# Mutating a nanobody against a Meiothermus protein

The target is a putative nucleotidyltransferase substrate binding domain-containing protein from Meiothermus.

Target sequence: MARSALVWTPPLGLLGRIHWEDGRVNLKKGGIAAIVGLARVYALEAGSLARPTLERLRAATQARLLPPGEAEDLSEAFLFLSQLRLRHQLTALLRNQTLSNRVAQAALSPREQQMLRQVFLLIRRAQHNLAARFRLQA

Starting nanobody binder, numbered sequentially rather than by an antibody scheme: EVQLVESGGGLVQPGGSLRLSCAASGGTSDDDLTGWFRQAPGKEREFVAAILSVFGITAYADSVKGRFTISADNSKNTAYLQMNSLKPEDTAVYYCAKIDLDTDKDWGQGTLVTVSS

Here is the predicted structure of the unmutated complex.
Amino acid sequence: MARSALVWTPPLGLLGRIHWEDGRVNLKKGGIAAIVGLARVYALEAGSLARPTLERLRAATQARLLPPGEAEDLSEAFLFLSQLRLRHQLTALLRNQTLSNRVAQAALSPREQQMLRQVFLLIRRAQHNLAARFRLQA
Amino acid sequence: EVQLVESGGGLVQPGGSLRLSCAASGGTSDDDLTGWFRQAPGKEREFVAAILSVFGITAYADSVKGRFTISADNSKNTAYLQMNSLKPEDTAVYYCAKIDLDTDKDWGQGTLVTVSS
């Protein structure tokens, strides 16, 4: 059950830098999907029937399973990744290009790359916290 | 696995309106970008509109801006395309799909919209 939240780890190498594969990074695997999985596991633990990711994070906070600061950070990360993916995929659609969840490093500003790195670090910490919680409570 | 089914097509006069539905079955995810595409006879399939329903973020092709509105009802797992001020050039088969699919081979039958006098 909790393992679904840990299937896709963020693409971070040593020293917490983004691991670019062929100059690209996947925004869904290790990003969006990781946050969705975290929210689902916490919502199930809270006994919540909520399905939207942001409502799941809120339910986890209301059940005191997830600190409000971490829930806010994950919500902001989810928004950032989703908007970045939408912009990238819309650009590809308008140019009749093949759709992909992978974005080129060259297509990101230096600020966007820095934000993306911080988002991946946050997700990795959240996955670690979730793994620790389920082990300690078993 | 999510399956999407289009409906709501039909024959309508120029200037008329029509609402298309895209119903999802199976599991759903609020992180998916749902889109409408259309294909007129003898032409390539083209993008019409997209919605990221969790944030209410939408995008439109220039040819339909101001006339078409995409929306979603998450309680019904359904996306809608409200088409107003229809023109003969809007005549096409309309398809919905998840835009971030790793494969685009699973286009359905679509729903035919005909705009004619």

All structures and outcomes here are computed predictions, and none has been tested by experiment.

1. Is the binder improved by Thr28→Asp in CDR1 together with Ile57→Asn and Ala59→His in CDR2? It appears not; predicted binding worsens, so the starting sequence remains the parent. In the parent, Thr28 grazes target Arg51, Ile57 rests against target Gln83 and Leu86, and Ala59 meets target Leu90. The mutant cannot be placed reliably, so its contacts are unknown. Polar side chains may suit those leucines poorly, but no single mutation can be blamed.

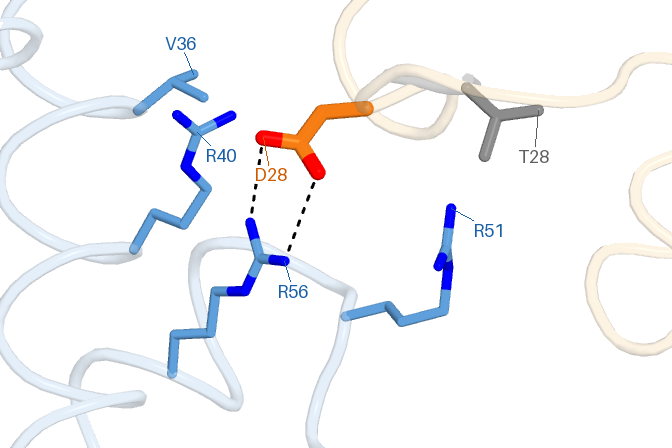
Thr28→Asp, with the old side chain in gray, the new one in orange, and target Val36, Arg40, Arg51 and Arg56 in blue. Each close-up shows one of several predicted models, with close polar atoms joined by dashes; the text counts only contacts that most of the models share.

2. Does Asp31→Thr in CDR1 send predicted binding up, send it down or leave it flat? Flat, and the parent stays. Threonine keeps the contacts with target Ile32 and Phe78 and the backbone hydrogen bond to target Arg85. It loses target Val36, while binder Leu101 gains a contact with target Asn101. The negative charge at this position seems dispensable.

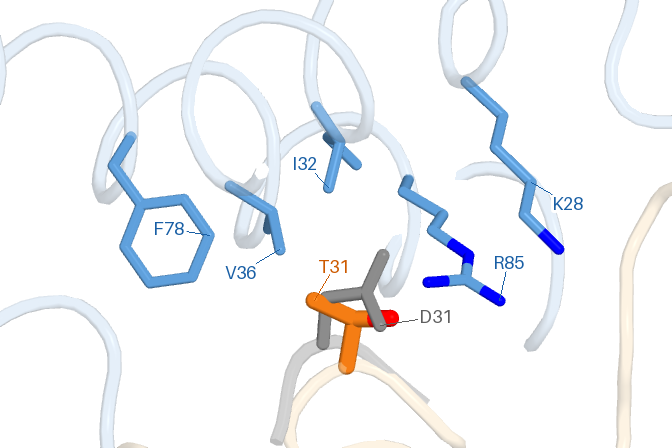
Asp31→Thr, with target Ile32, Val36, Phe78 and Arg85.

3. How does a design with Asp31→Thr, Leu52→Phe and Thr103→Asn compare with the parent? It far outperforms it in predicted affinity and becomes the new parent. In CDR3, Thr103 has no lasting contact, whereas Asn103 hydrogen-bonds to target Gln89 and Asn101 and lies against target Leu99. In CDR2, Phe52 meets target Ser82 as leucine does, and in CDR1, Thr31 retains target Phe78 and Arg85 but not Ile32 or Val36. Binder Ile99 and Asp100 gain backbone hydrogen bonds to target Arg85, binder Leu101 reaches target Lys28, and binder Val54 leaves target Phe78. Asparagine's amide, which both donates and accepts hydrogen bonds, may help seat CDR3, though its share of the gain is not isolated.

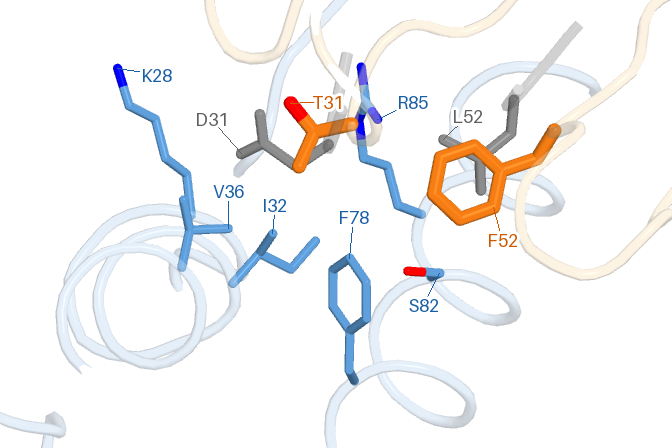
Asp31→Thr and Leu52→Phe, with target Ile32, Phe78, Ser82 and Arg85.

4. Would you agree or disagree that Asp30→Leu in CDR1 makes a better binder than the parent? Disagree; it is predicted to bind far worse. Asp30 sits against target Pro52 and Thr53 and hydrogen-bonds to that threonine's backbone and side chain. Leucine's side chain cannot form such bonds and finds no stable contact. Binder Phe55 also loses target Leu54 and Phe78, and binder Phe47 loses target Leu90, although binder Phe52 gains target Leu86. The aspartate probably anchors more than its own loop.

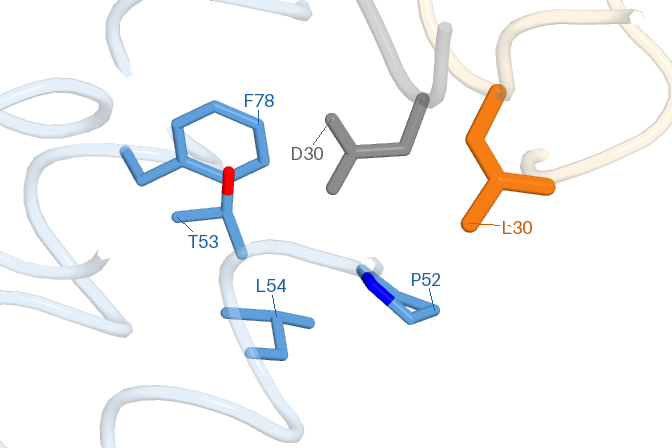
Asp30→Leu, with target Pro52, Thr53, Leu54 and Phe78.

5. Is complex formation favored or disfavored by Ser53→Leu in CDR2? Disfavored, according to the prediction, so the parent stays. Neither residue makes a persistent contact with the target, and the contacts do not explain the loss.

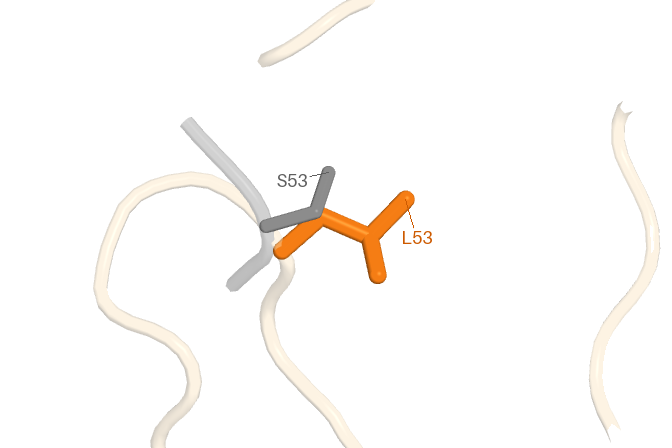
Ser53→Leu, with no target residue near enough to draw.

6. Would you regret ordering the CDR2 mutation Phe55→Leu, as far as binding goes? Not really; predicted binding is about unchanged, and the parent is kept. Phe55 spans target Leu54, Phe78, Leu79 and Ser82, while the smaller leucine covers target Leu79, Ser82 and Gln83. Binder Leu33, Phe52 and Ile99 pick up target Leu90, Leu86 and Leu93, respectively. In exchange, binder Phe47 loses target Leu90, and binder Ile99 loses its backbone bond to target Arg85. These shifts may cancel out, and the aromatic ring appears optional.

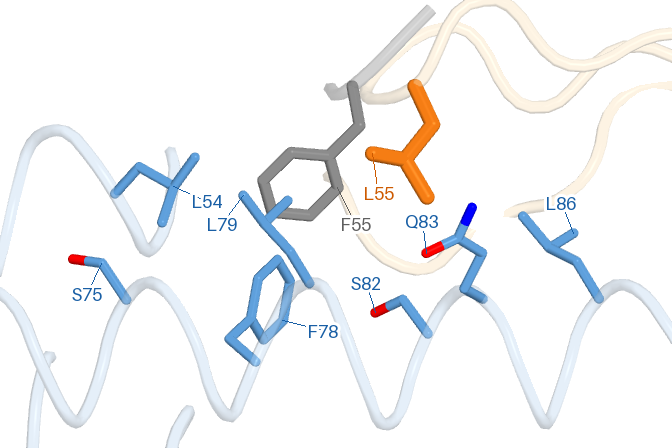
Phe55→Leu, with target Leu54, Phe78, Leu79, Ser82 and Gln83.

7. Does Asp100→Val in CDR3 improve the binder? It appears not; modelled binding is far weaker than the parent's. Asp100 hydrogen-bonds through its backbone to target Arg85, which valine only brushes. Binder Phe55 loses target Leu54 and Phe78, and binder Phe47 loses target Leu90, despite new contacts for binder Asp30, Phe52 and Ile99. Valine branches close to the backbone and may distort the loop, and it also removes a negative charge near the arginine.

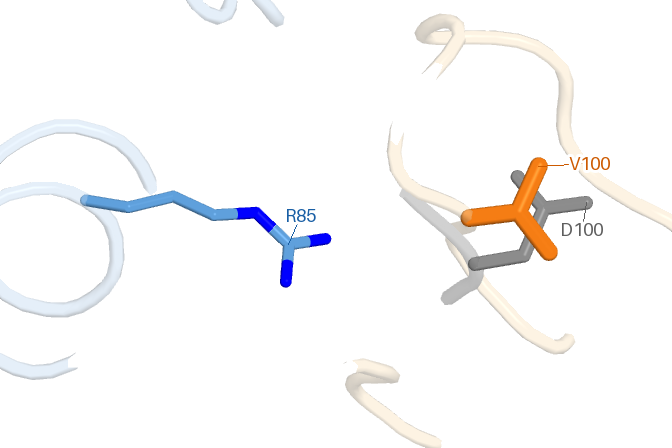
Asp100→Val, with target Arg85.

8. Up, down or flat: where does Asp104→Asn in CDR3 take predicted binding? Up, and this design becomes the parent. The mutation removes a negative charge while keeping nearly the same shape. Neither side chain touches the target consistently, so direct contacts offer no explanation.

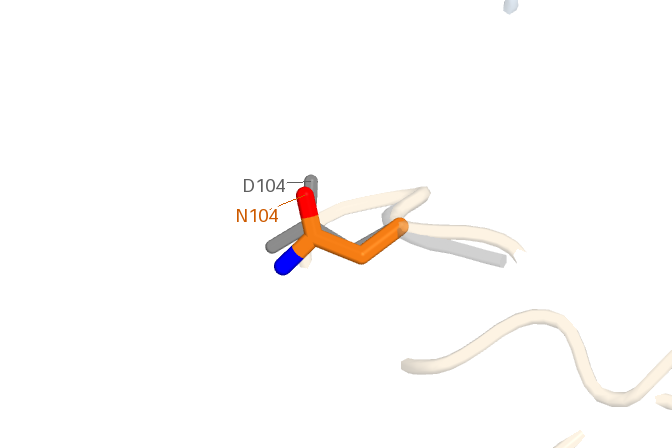
Asp104→Asn, with no target residue close enough to show.

9. How does the Asp30→Glu design compare with the parent in affinity? It is predicted to fall short. Glutamate keeps the contact with target Pro52 and the hydrogen bonds to target Thr53, and also presses against that threonine. Elsewhere, binder Ile57 loses target Leu79 and binder Leu101 loses target Ala33, while binder Leu33 and Lys105 gain target Gln89 and Leu99, respectively. Making the same bonds with a longer side chain may nudge the rest of the binder out of place.

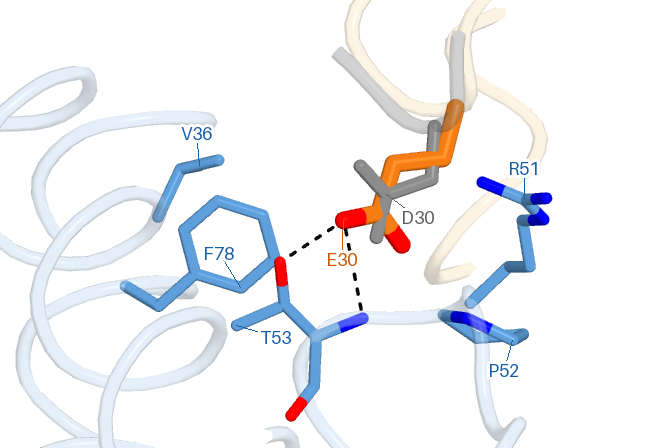
Asp30→Glu, with target Arg51, Pro52, Thr53 and Phe78.

10. Do you agree or disagree that Asp30→Glu, Val54→Leu and Lys105→Ile together beat the parent? Disagree; computed binding is far worse. Glu30 again bonds to target Thr53. In CDR2, binder residue 54 trades target Leu54 for target Phe78. In CDR3, Lys105 skims target Leu93 and Leu99, and Ile105 skims only the latter. Binder Asn103 gains target Ser100, but binder Ile57 loses target Leu79 and binder Ile99 loses its backbone bond to target Arg85. Design 9 suggests that glutamate accounts for part of the drop; the rest cannot be divided between the other mutations.

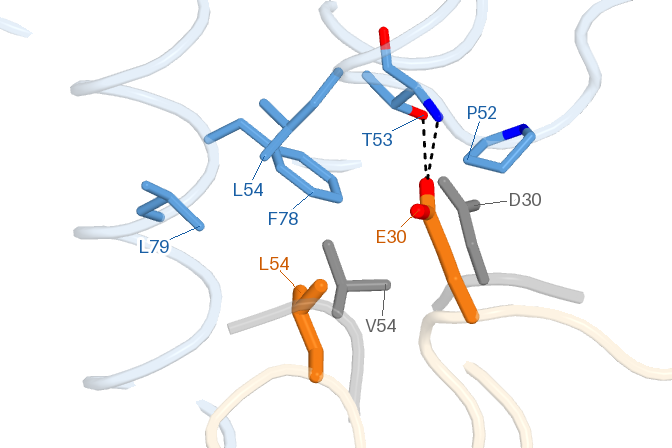
Asp30→Glu and Val54→Leu, with target Pro52, Thr53, Leu54, Phe78 and Leu79.

11. Does Ile57→Val in CDR2 favor or disfavor the complex? It is predicted to disfavor it, and the parent stays. Isoleucine reaches target Leu79, Gln83 and Leu86 along a helix. Valine, one carbon smaller, no longer reaches target Leu79, and binder Ile99 loses its backbone bond to target Arg85. In this parent, the extra reach seems useful for covering hydrophobic surface.

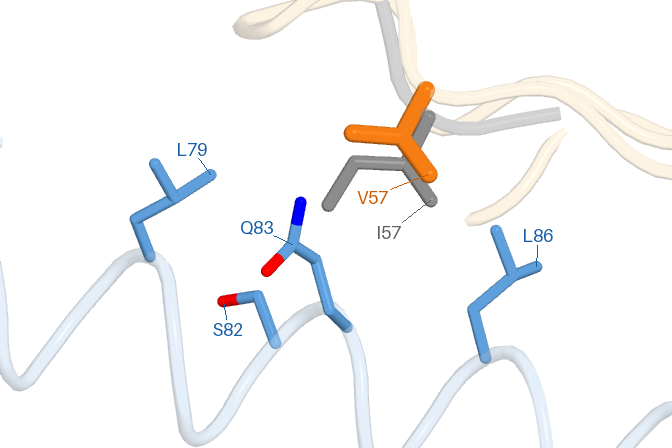
Ile57→Val, with target Leu79, Ser82, Gln83 and Leu86.

12. Would you regret ordering a design with Phe55→Tyr, Ile57→Asn and Asp100→Tyr? Probably; it is expected to bind worse than the parent. Tyr55 adds a hydrogen bond to the backbone of target Leu54 but gives up target Ser82. Asn57 loses target Leu79 and scarcely reaches target Gln83 and Leu86. Tyr100 keeps the backbone bond to target Arg85, so that bond does not require aspartate. However, binder Ile99 loses target Arg85 and Leu99, and binder Asp102 loses its salt bridge to target Lys28. As in design 1, asparagine may be too polar for position 57, but neither design tests it alone.

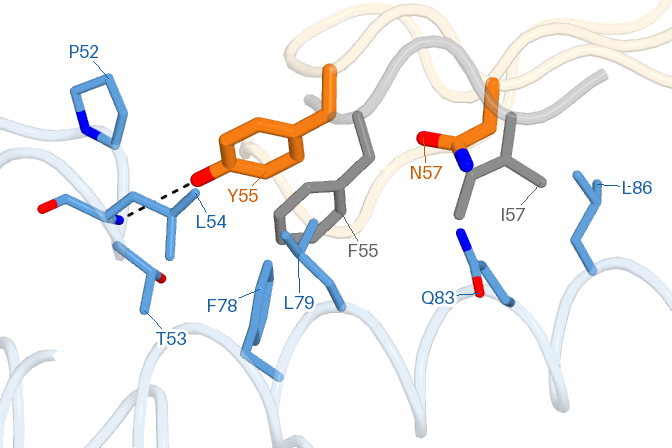
Phe55→Tyr and Ile57→Asn, with target Leu54, Phe78, Leu79, Gln83 and Leu86.

13. Is the binder improved by combining Val54→Leu, Phe55→Leu and Ile57→Val in CDR2? It appears so; predicted binding strengthens, and this design becomes the parent. Binder residue 54 moves from target Leu54 to target Phe78 and Leu79. Leu55 covers target Leu79, Ser82 and Gln83, as in design 6, and Val57 keeps only target Leu86. Binder Leu33 gains target Gln89 and binder Phe52 gains target Leu86, while binder Phe47 leaves target Leu90. Target Arg85 gains a backbone bond from binder Leu101 and loses those from binder Thr31 and Ile99. Alone, Phe55→Leu is neutral in an earlier parent and Ile57→Val is harmful, while Val54→Leu is never isolated. The new leucines plausibly cover target Leu79 well enough to make a shorter residue 57 acceptable.

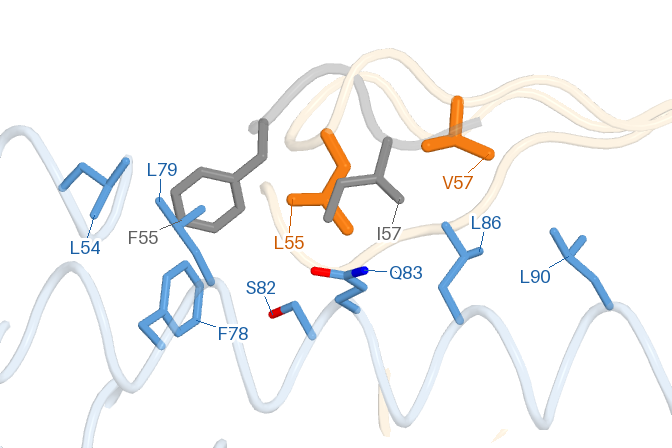
Phe55→Leu and Ile57→Val, with target Phe78, Leu79, Ser82, Gln83 and Leu86.

14. With Asp30→Ala in CDR1 and Leu101→Phe and Asp102→Glu in CDR3, is predicted binding up, down or flat? Far down, so the parent stays. Alanine loses the hydrogen bonds to target Thr53 and holds no steady contact. Phe101 retains target Ile32 and Arg85 but lacks leucine's contacts with target Lys28 and Ala33 and its backbone bond to target Asn101. Glu102 preserves the salt bridge to target Lys28 and leans against it. Binder Leu33 gains target Leu90, but CDR2 loses contacts with target Phe78 and Ser82. Losing the Asp30 anchor would fit design 4, although the bulkier CDR3 residues may contribute.

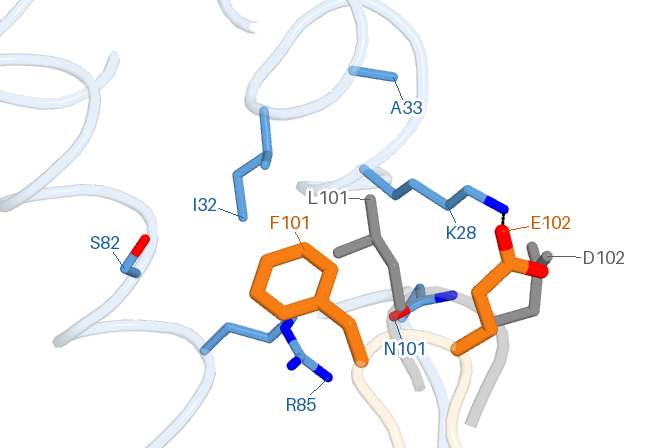
Leu101→Phe and Asp102→Glu, with target Lys28, Ile32, Ala33, Arg85 and Asn101.

15. How does the design with Phe52→His in CDR2 measure up to the parent? It matches it closely in predicted affinity, and the parent is retained. Phenylalanine touches target Ser82 and Leu86, while histidine keeps only the leucine. Binder Asp30 gains packing against target Thr53 and Phe78, and binder Thr31 recovers its backbone bond to target Arg85. A smaller, more polar ring seems to be tolerated here.

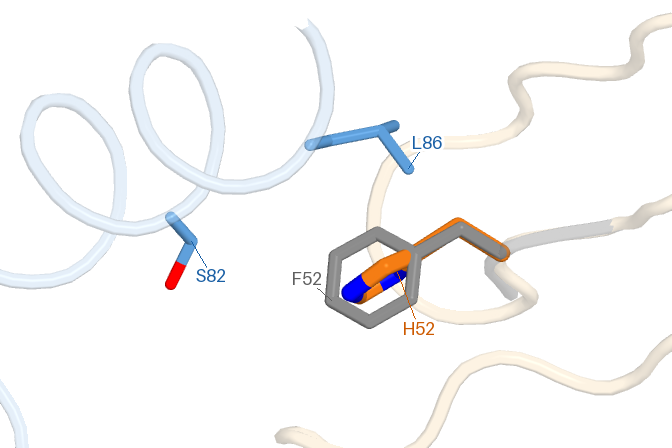
Phe52→His, with target Ser82 and Leu86.

Design 13 is the best overall, with a confidently modelled interface and far better predicted binding than the start. It carries Asp31→Thr, Leu52→Phe, Val54→Leu, Phe55→Leu, Ile57→Val, Thr103→Asn and Asp104→Asn.

Final sequence: EVQLVESGGGLVQPGGSLRLSCAASGGTSDTDLTGWFRQAPGKEREFVAAIFSLLGVTAYADSVKGRFTISADNSKNTAYLQMNSLKPEDTAVYYCAKIDLDNNKDWGQGTLVTVSS

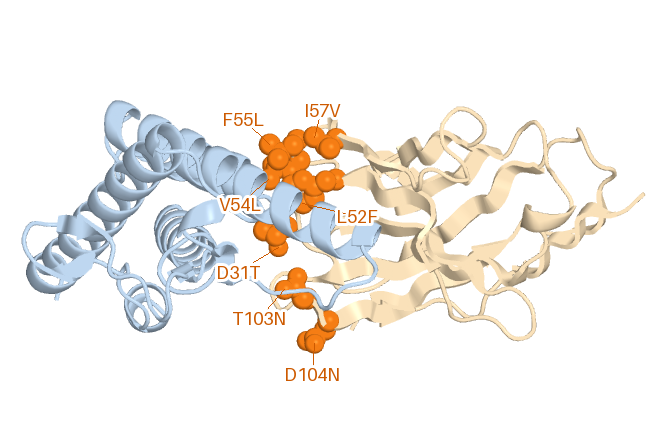
The final complex, with the target in pale blue, the binder in pale orange and the side chains that differ from the start as orange spheres.

Against this target, the predictions favor a hydrophobic face held by polar anchors. In CDR1, they favor a short hydrogen-bond acceptor, Asp30, against target Thr53. Along the helical surface from target Phe78 to Leu94, they favor nonpolar side chains whose sizes suit one another: binder Leu54, Leu55 and Val57 as a set, supported by Leu33, Ala59 and framework Phe37 and Phe47. Binder position 52 accepts phenylalanine or histidine.

In CDR3, the favored design presents the backbone of Asp100 and Leu101 to target Arg85. Its aliphatic Ile99 covers target Leu93 and Leu99, and its Leu101 covers target Ile32 and Ala33. Binder Asp102 pairs with target Lys28, binder Asn103 bonds to target Arg85, Gln89 and Asn101, and neutral asparagine is preferred to aspartate at binder position 104.

The predictions argue against lengthening binder Asp30 or making it nonpolar, against valine at 100 and leucine at 53, and, less certainly, against asparagine at 57. They favor shortening binder Ile57 only when its CDR2 neighbors change with it.